Fitting a nanobody to an ArsR-type protein

A surface that mixes nonpolar side chains with charged ones poses a chemical problem: a binder gains by covering the former, but must compensate for any water it strips from the latter. The target here, an HTH arsR-type domain-containing protein from Pseudomonadota, presented such a surface on its helices and adjoining loops.

Target sequence: MLESDVQPLSAGQVEDVAEVFRLLGEPNRLRIVLACLDGAHEVGEIVERLGLSQSLTSHHLRLLRTARILRAERRGRHVAYALDDDHVRDVVANMVAHLTEAHDHHGHSHPPHDGDLDQSEGAER

Starting nanobody sequence: QVQLQESGGGLVQAGGSLRLSCAASGSIDISIMRGWYRQAPGKQRELLASITSKDYTNYADSVKDRFTISRDNAKNTVYLQINSLKPEDTAVYYCNSIYLNQEGDLEVYWGQGTQVTVSS

Computed backbone of the complex, before any changes:
Amino acid sequence: MLESDVQPLSAGQVEDVAEVFRLLGEPNRLRIVLACLDGAHEVGEIVERLGLSQSLTSHHLRLLRTARILRAERRGRHVAYALDDDHVRDVVANMVAHLTEAHDHHGHSHPPHDGDLDQSEGAER
Amino acid sequence: QVQLQESGGGLVQAGGSLRLSCAASGSIDISIMRGWYRQAPGKQRELLASITSKDYTNYADSVKDRFTISRDNAKNTVYLQINSLKPEDTAVYYCNSIYLNQEGDLEVYWGQGTQVTVSS
């Protein structure tokens, strides 16, 4: 919280922000959000891609839609889900992009040629 | 499984432009995101730009007026156009492809990198 020209959040607004993070902190809901980074998807596509039950997936989608993390788009007789908020999209995409930097340091492969890849042991962070 | 090949780097004068390419081969054609990064000697690798299969793009503030990411699905290739180059853009440029597998885990594939050197 910045002090000077920043308007403080009310207690209800802080609770709303906390709820968004709580929803994104559940791995299956996060996987659904990740699957929607590239655009709108119907429930069946999400179920097939993630291997979740349809009822569990629909439950998560309803929670994400109610929180305005996703929006429903009608496609004729079908409903597709897409990220509703560019700021949430940016946060998730940036987190994923930056986390891939860390995984490059450790999860590459068995190191027959170099248990010491390059500068990954110390210099990059 | 997936192999990425960067190309298009080289030596260029300040103010010049380059177009970097990142061709993917193998079975991954439904990545959730592809990106371009760079790393200068002694510096941390930094994200420059990312693109999804539906052309949603994101840029680092430091480059968003000069760099443009794009893709060609027919060639399974992602590009980074880098304009108005400055000596501080000198770095190794890397691409990646981020894939959400059937277990819901992220898999990341990196290219080997291509050197960009900007001379005064």

Every structure and every effect of a change was inferred by computation, and none was measured. Each variant was made from the baseline, the best design up to that point. Residues are numbered sequentially along each chain, and CDR1, CDR2 and CDR3 are the nanobody's binding loops.

The first variant, K54S+V108L, removed a charge from CDR2 and enlarged a nonpolar side chain in CDR3. The starting nanobody could not be placed reliably on the target, so none of its residues had assignable contacts. The predicted interaction lost strength against the baseline, and the variant's placement was also uncertain.

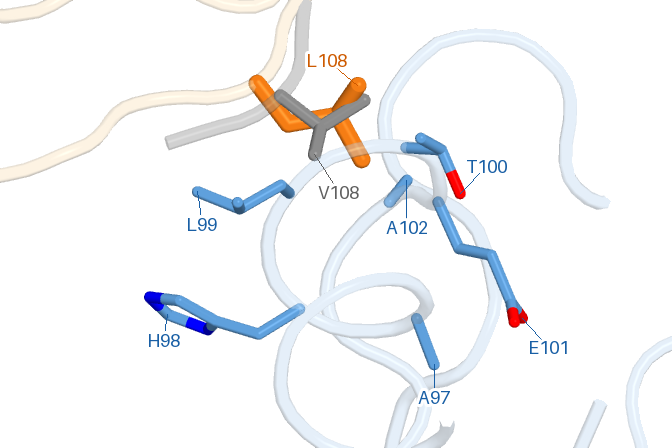
V108L is drawn near target A97, T100 and E101, with the old side chain gray and overlaid on the new pose, the new one orange and the target residues blue. In every panel, a dashed line is a polar contact in that particular model; the description keeps to bonds found in a majority of the models.

M33L+N58K+V108T altered one residue in each loop. The computed verdict was that binding worsened. No dependable pose emerged to show which change was responsible.

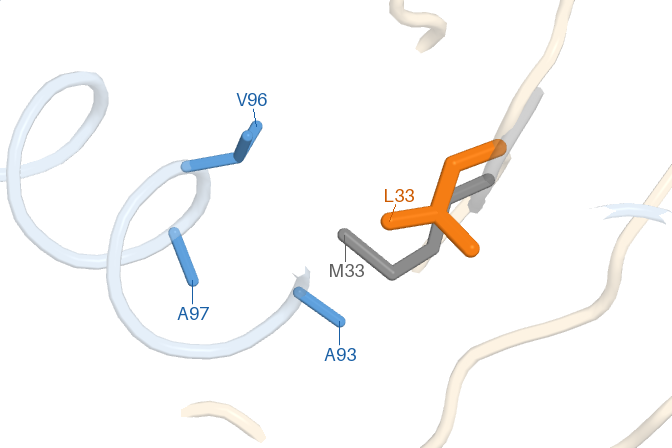
M33L is shown with target A93, V96 and A97.

N96G+L100I removed one CDR3 side chain and moved the branch point of another. The prediction placed it below the baseline, again without trustworthy contacts to explain why.

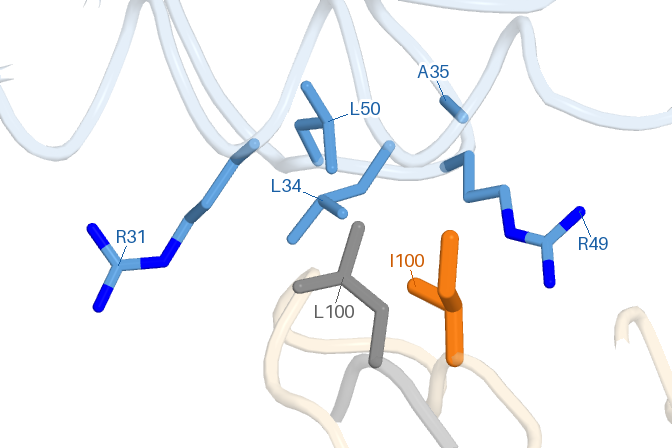
L100I is shown with target R31, L34, A35, R49 and L50.

S31V+I32V+K54E put two valines in CDR1 and reversed a charge in CDR2. The nanobody carrying these changes roughly matched the baseline in modelled binding. Its position remained unresolved, and it was not kept.

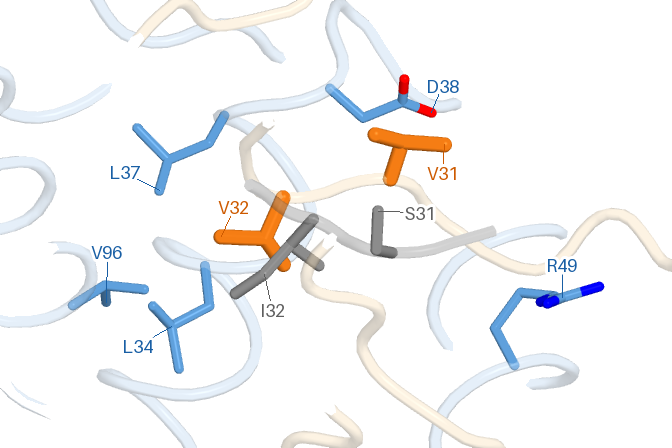
S31V+I32V is shown with target L34, L37, D38 and V96.

G104D+V108Y added an acid and an aromatic ring to CDR3. By prediction, the pair probably impaired binding. The structure was too uncertain to suggest a cause.

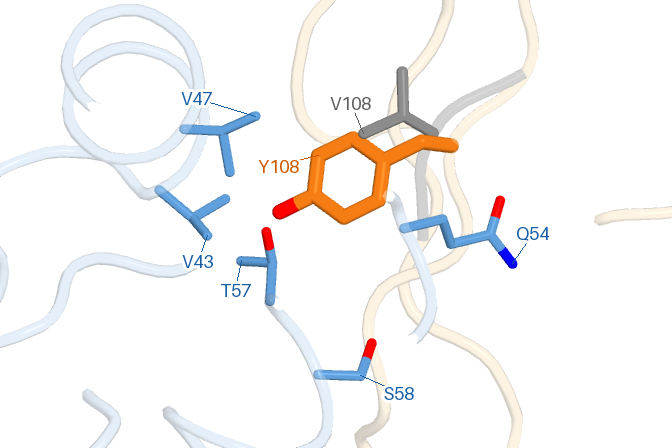
V108Y is shown near target V43, V47 and Q54, with the old binder overlaid on the new pose.

T52H+Q102Y introduced rings into CDR2 and CDR3. The computed interaction was weaker than the baseline's, and the nanobody still had no settled placement.

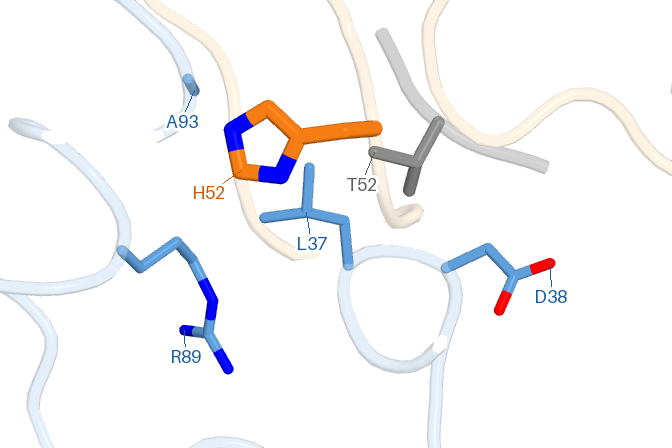
T52H is shown with target L37, D38, R89 and A93.

N58E+N96Q+I98K put an acid in CDR2, and a longer amide and a base in CDR3. The predicted verdict was poorer binding, with no reliable contacts to interpret. The starting sequence remained the baseline.

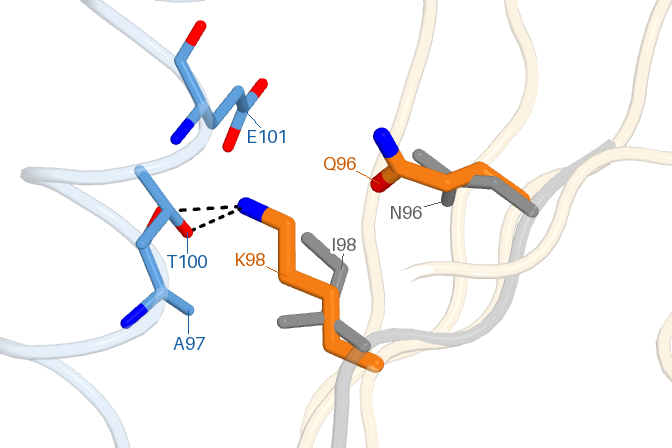
N96Q+I98K is shown near target A97, T100 and E101, with the old binder overlaid on the new pose.

M33L alone exchanged a flexible CDR1 methionine, whose contacts were unknown, for a branched leucine. The prediction ranked it above the baseline, and it was carried forward. The nanobody now took a defined position, with L33 resting against target A93, V96 and A97. Leucine probably suited this nonpolar helix face because it could cover the small side chains while giving up less freedom than methionine. The earlier loss with M33L+N58K+V108T therefore pointed to one or both of the accompanying changes.

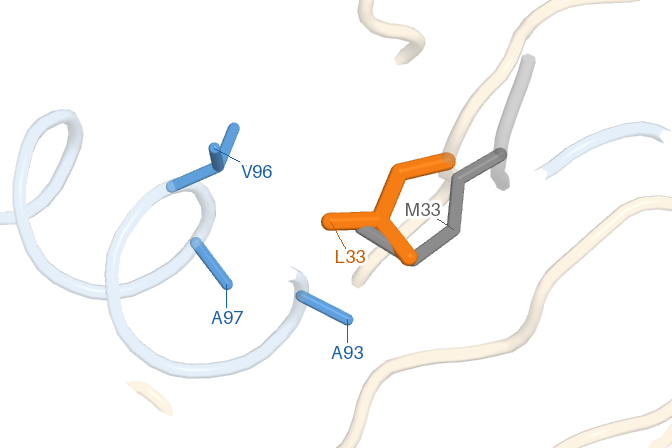
M33L is shown beside target A93, V96 and A97.

Q102W replaced a CDR3 glutamine that grazed target E48, R49, L50 and G51. This variant underperformed the baseline in predicted binding. The tryptophan only brushed target R49 and L50, while the nanobody shifted and its L33 lost contact with target V96. The large ring apparently disturbed existing packing while supplying little of its own.

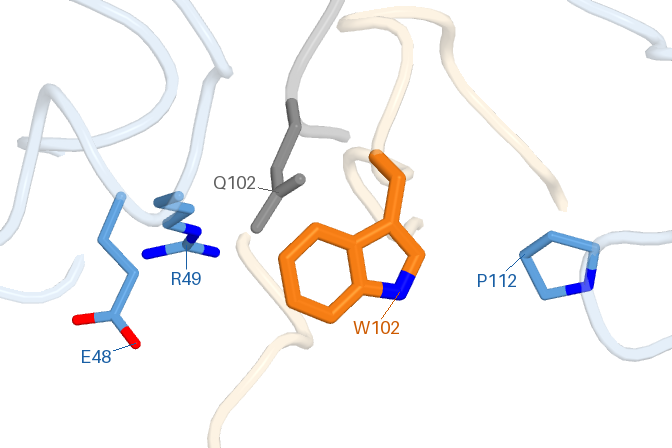
Q102W is shown with target E48, R49 and P112.

K54E+G104L changed a CDR2 lysine lying against target D38 and G39, and a CDR3 glycine whose backbone hydrogen-bonded to target R31. The pair was predicted to improve binding and became the baseline. L104 kept the backbone bond and added packing against target R31, R49 and L50, whereas E54 only skimmed target L37, D38 and G39. In the shifted pose, binder I32 met target D38 and binder N101 made a backbone hydrogen bond to target R49, although binder L100 left target L50. Covering the target leucine and the hydrocarbon stems of the arginines was a plausible source of the gain, but neither change was tested alone.

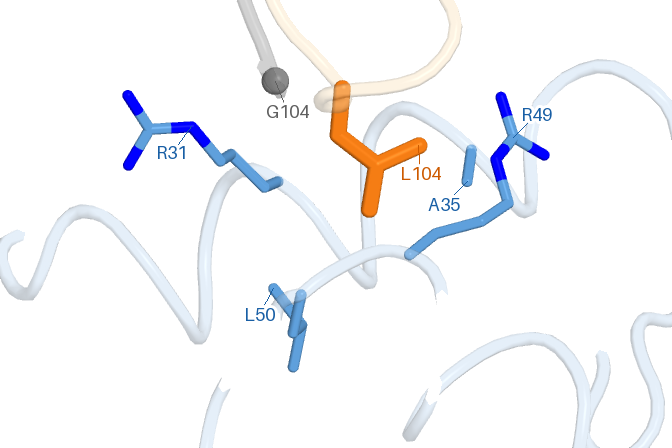
G104L is shown near target R31, A35, R49 and L50, with the old binder overlaid on the new pose.

I32V+Q102R+L104G shortened the isoleucine packed against target L37 and D38, put a positive charge where glutamine had grazed target R49, and removed the leucine covering target R31, R49 and L50. The predicted interaction lost much of its strength, and the pose became unreliable. Lost leucine packing and repulsion between arginines were both possible causes, though the three changes could not be separated.

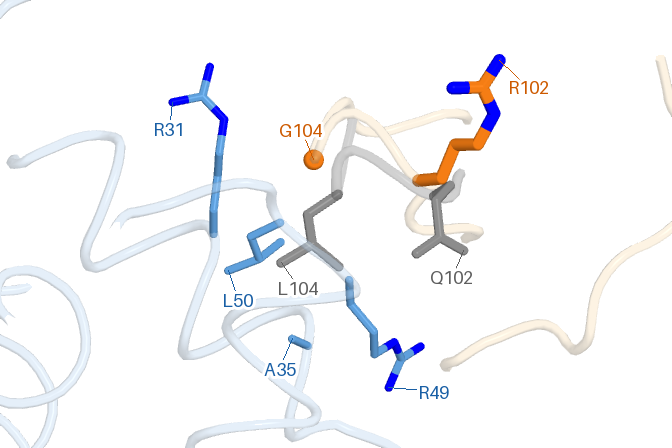
Q102R+L104G is shown with target R31, A35, R49 and L50.

S31L+I32V+N101D changed a CDR1 serine in slight contact with target D38, the neighbouring isoleucine on target L37 and D38, and the CDR3 asparagine with a backbone bond to target R49. The computed verdict was greatly improved binding, and all three changes entered the baseline. L31 made a backbone hydrogen bond to target D38, but V32 only brushed target L34, L37 and V96, and D101 scarcely reached target R49. Other gains appeared nearby as the pose moved: binder D29 formed a salt bridge with target R49, and binder I30 settled against target A35 and D38. The benefit thus seemed largely indirect, arising from a reseating of CDR1. I32V had now appeared in level, much poorer and much better variants, so its own contribution remained unclear.

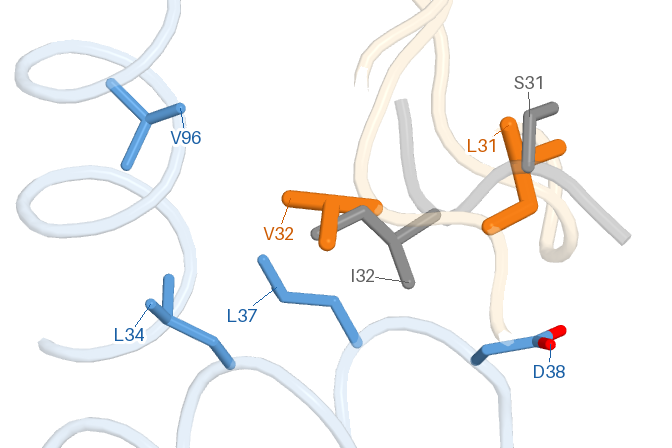
S31L+I32V is shown with target L34, L37, D38 and V96.

L104N put a polar amide in place of the CDR3 leucine lying on target R31, R49 and L50. The prediction placed it below the baseline. N104 kept the backbone bond to target R31, touched both arginines, and hydrogen-bonded to the side chain and backbone of target R49, but no longer covered L50. Binder L106 gained packing on target V96 as binder L33 lost it, and the binder's D29 salt bridge and L31 backbone bond disappeared. The new hydrogen bonds apparently did not repay the loss of nonpolar contact and the loosening of CDR1.

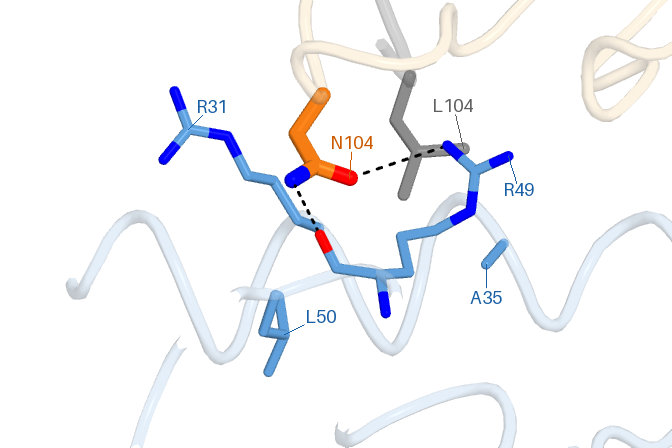
L104N is shown with target R31, A35, R49 and L50.

L31Y+N96Y replaced the CDR1 leucine with a backbone bond to target D38 and the CDR3 asparagine hydrogen-bonded to target T100. The nanobody carrying both tyrosines fell far short of the baseline in modelled binding and could no longer be placed with confidence. Either ring may have been too bulky for its position.

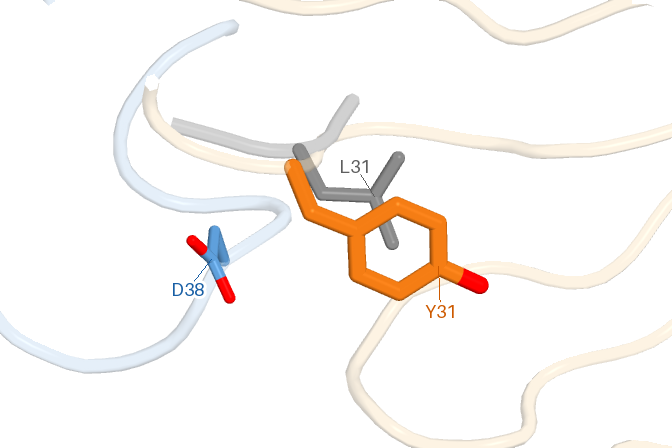
L31Y is shown near target D38, with the variant overlaid on the earlier pose.

D29S+I98S removed the CDR1 acid paired with target R49 and the CDR3 isoleucine resting on target V96 and T100. The pair was predicted to impair binding severely. S29 made no consistent contact, S98 only grazed the isoleucine's former partners, and in the altered pose binder Q102 lost a backbone bond to target R49. Serine presumably lacked the charge for one role and the nonpolar bulk for the other, though the share of each loss was unknown.

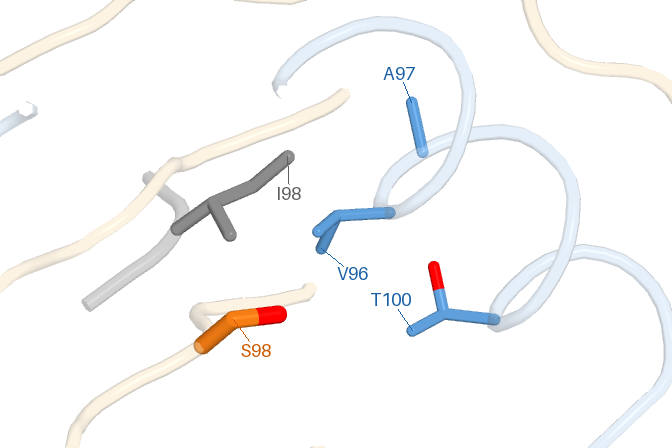
I98S is shown with target V96, A97 and T100.

L100D+L104V changed two CDR3 leucines, the first on target L34 and A35 and the second on target R31, R49 and L50. The computed interaction was far weaker than the baseline's, with no dependable pose. Burying a carboxylate against nonpolar residues is costly, and valine may have been too short to replace leucine, so either could have contributed.

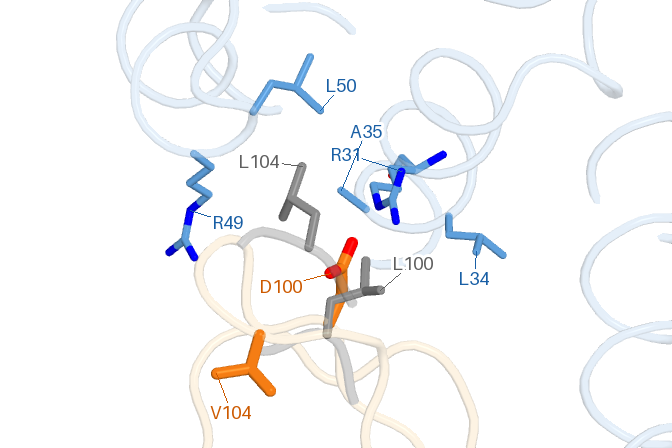
L100D+L104V is shown near target R31, L34, A35, R49 and L50, with the variant overlaid on the earlier pose.

The best design overall carried S31L+I32V+M33L+K54E+N101D+G104L. It had a confidently modelled interface and was predicted to bind far better than the starting nanobody.

Final sequence: QVQLQESGGGLVQAGGSLRLSCAASGSIDILVLRGWYRQAPGKQRELLASITSEDYTNYADSVKDRFTISRDNAKNTVYLQINSLKPEDTAVYYCNSIYLDQELDLEVYWGQGTQVTVSS

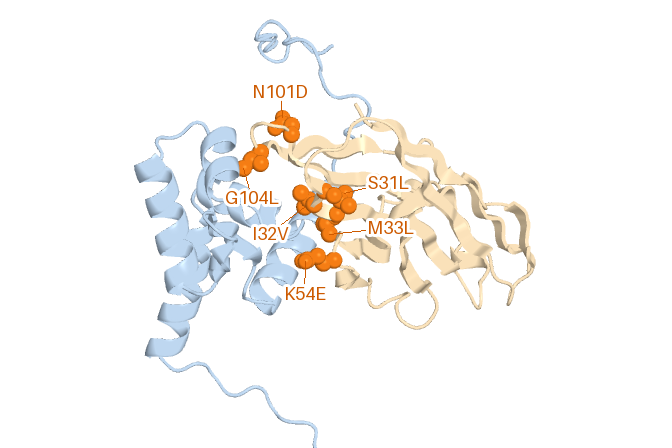
The final complex is shown with the target pale blue, the binder pale orange and the side chains that differ from the start as orange spheres.

For this target, the predictions favored medium-sized aliphatic side chains on the nonpolar patches: binder L33 on target A93, V96 and A97, binder I98 on target V96 and T100, binder L100 on target L34 and A35, and binder L104 on target R31, R49 and L50. Single changes supported leucine at positions 33 and 104, while the case for the others rested on contacts and combined changes.

Polar partners surrounded this packing in the favored model. Binder D29 and D105 formed salt bridges with target R49 and R31, respectively, binder S53 and the L31 backbone bonded to target D38, and binder N96 and framework Y37 bonded to target T100. Of these, D105, S53 and Y37 were never varied. The predictions disfavored tryptophan at binder position 102 and asparagine at 104, as well as combinations that put tyrosines at 31 and 96, removed the acid at 29, or made the packing residues at 98, 100 and 104 smaller or charged.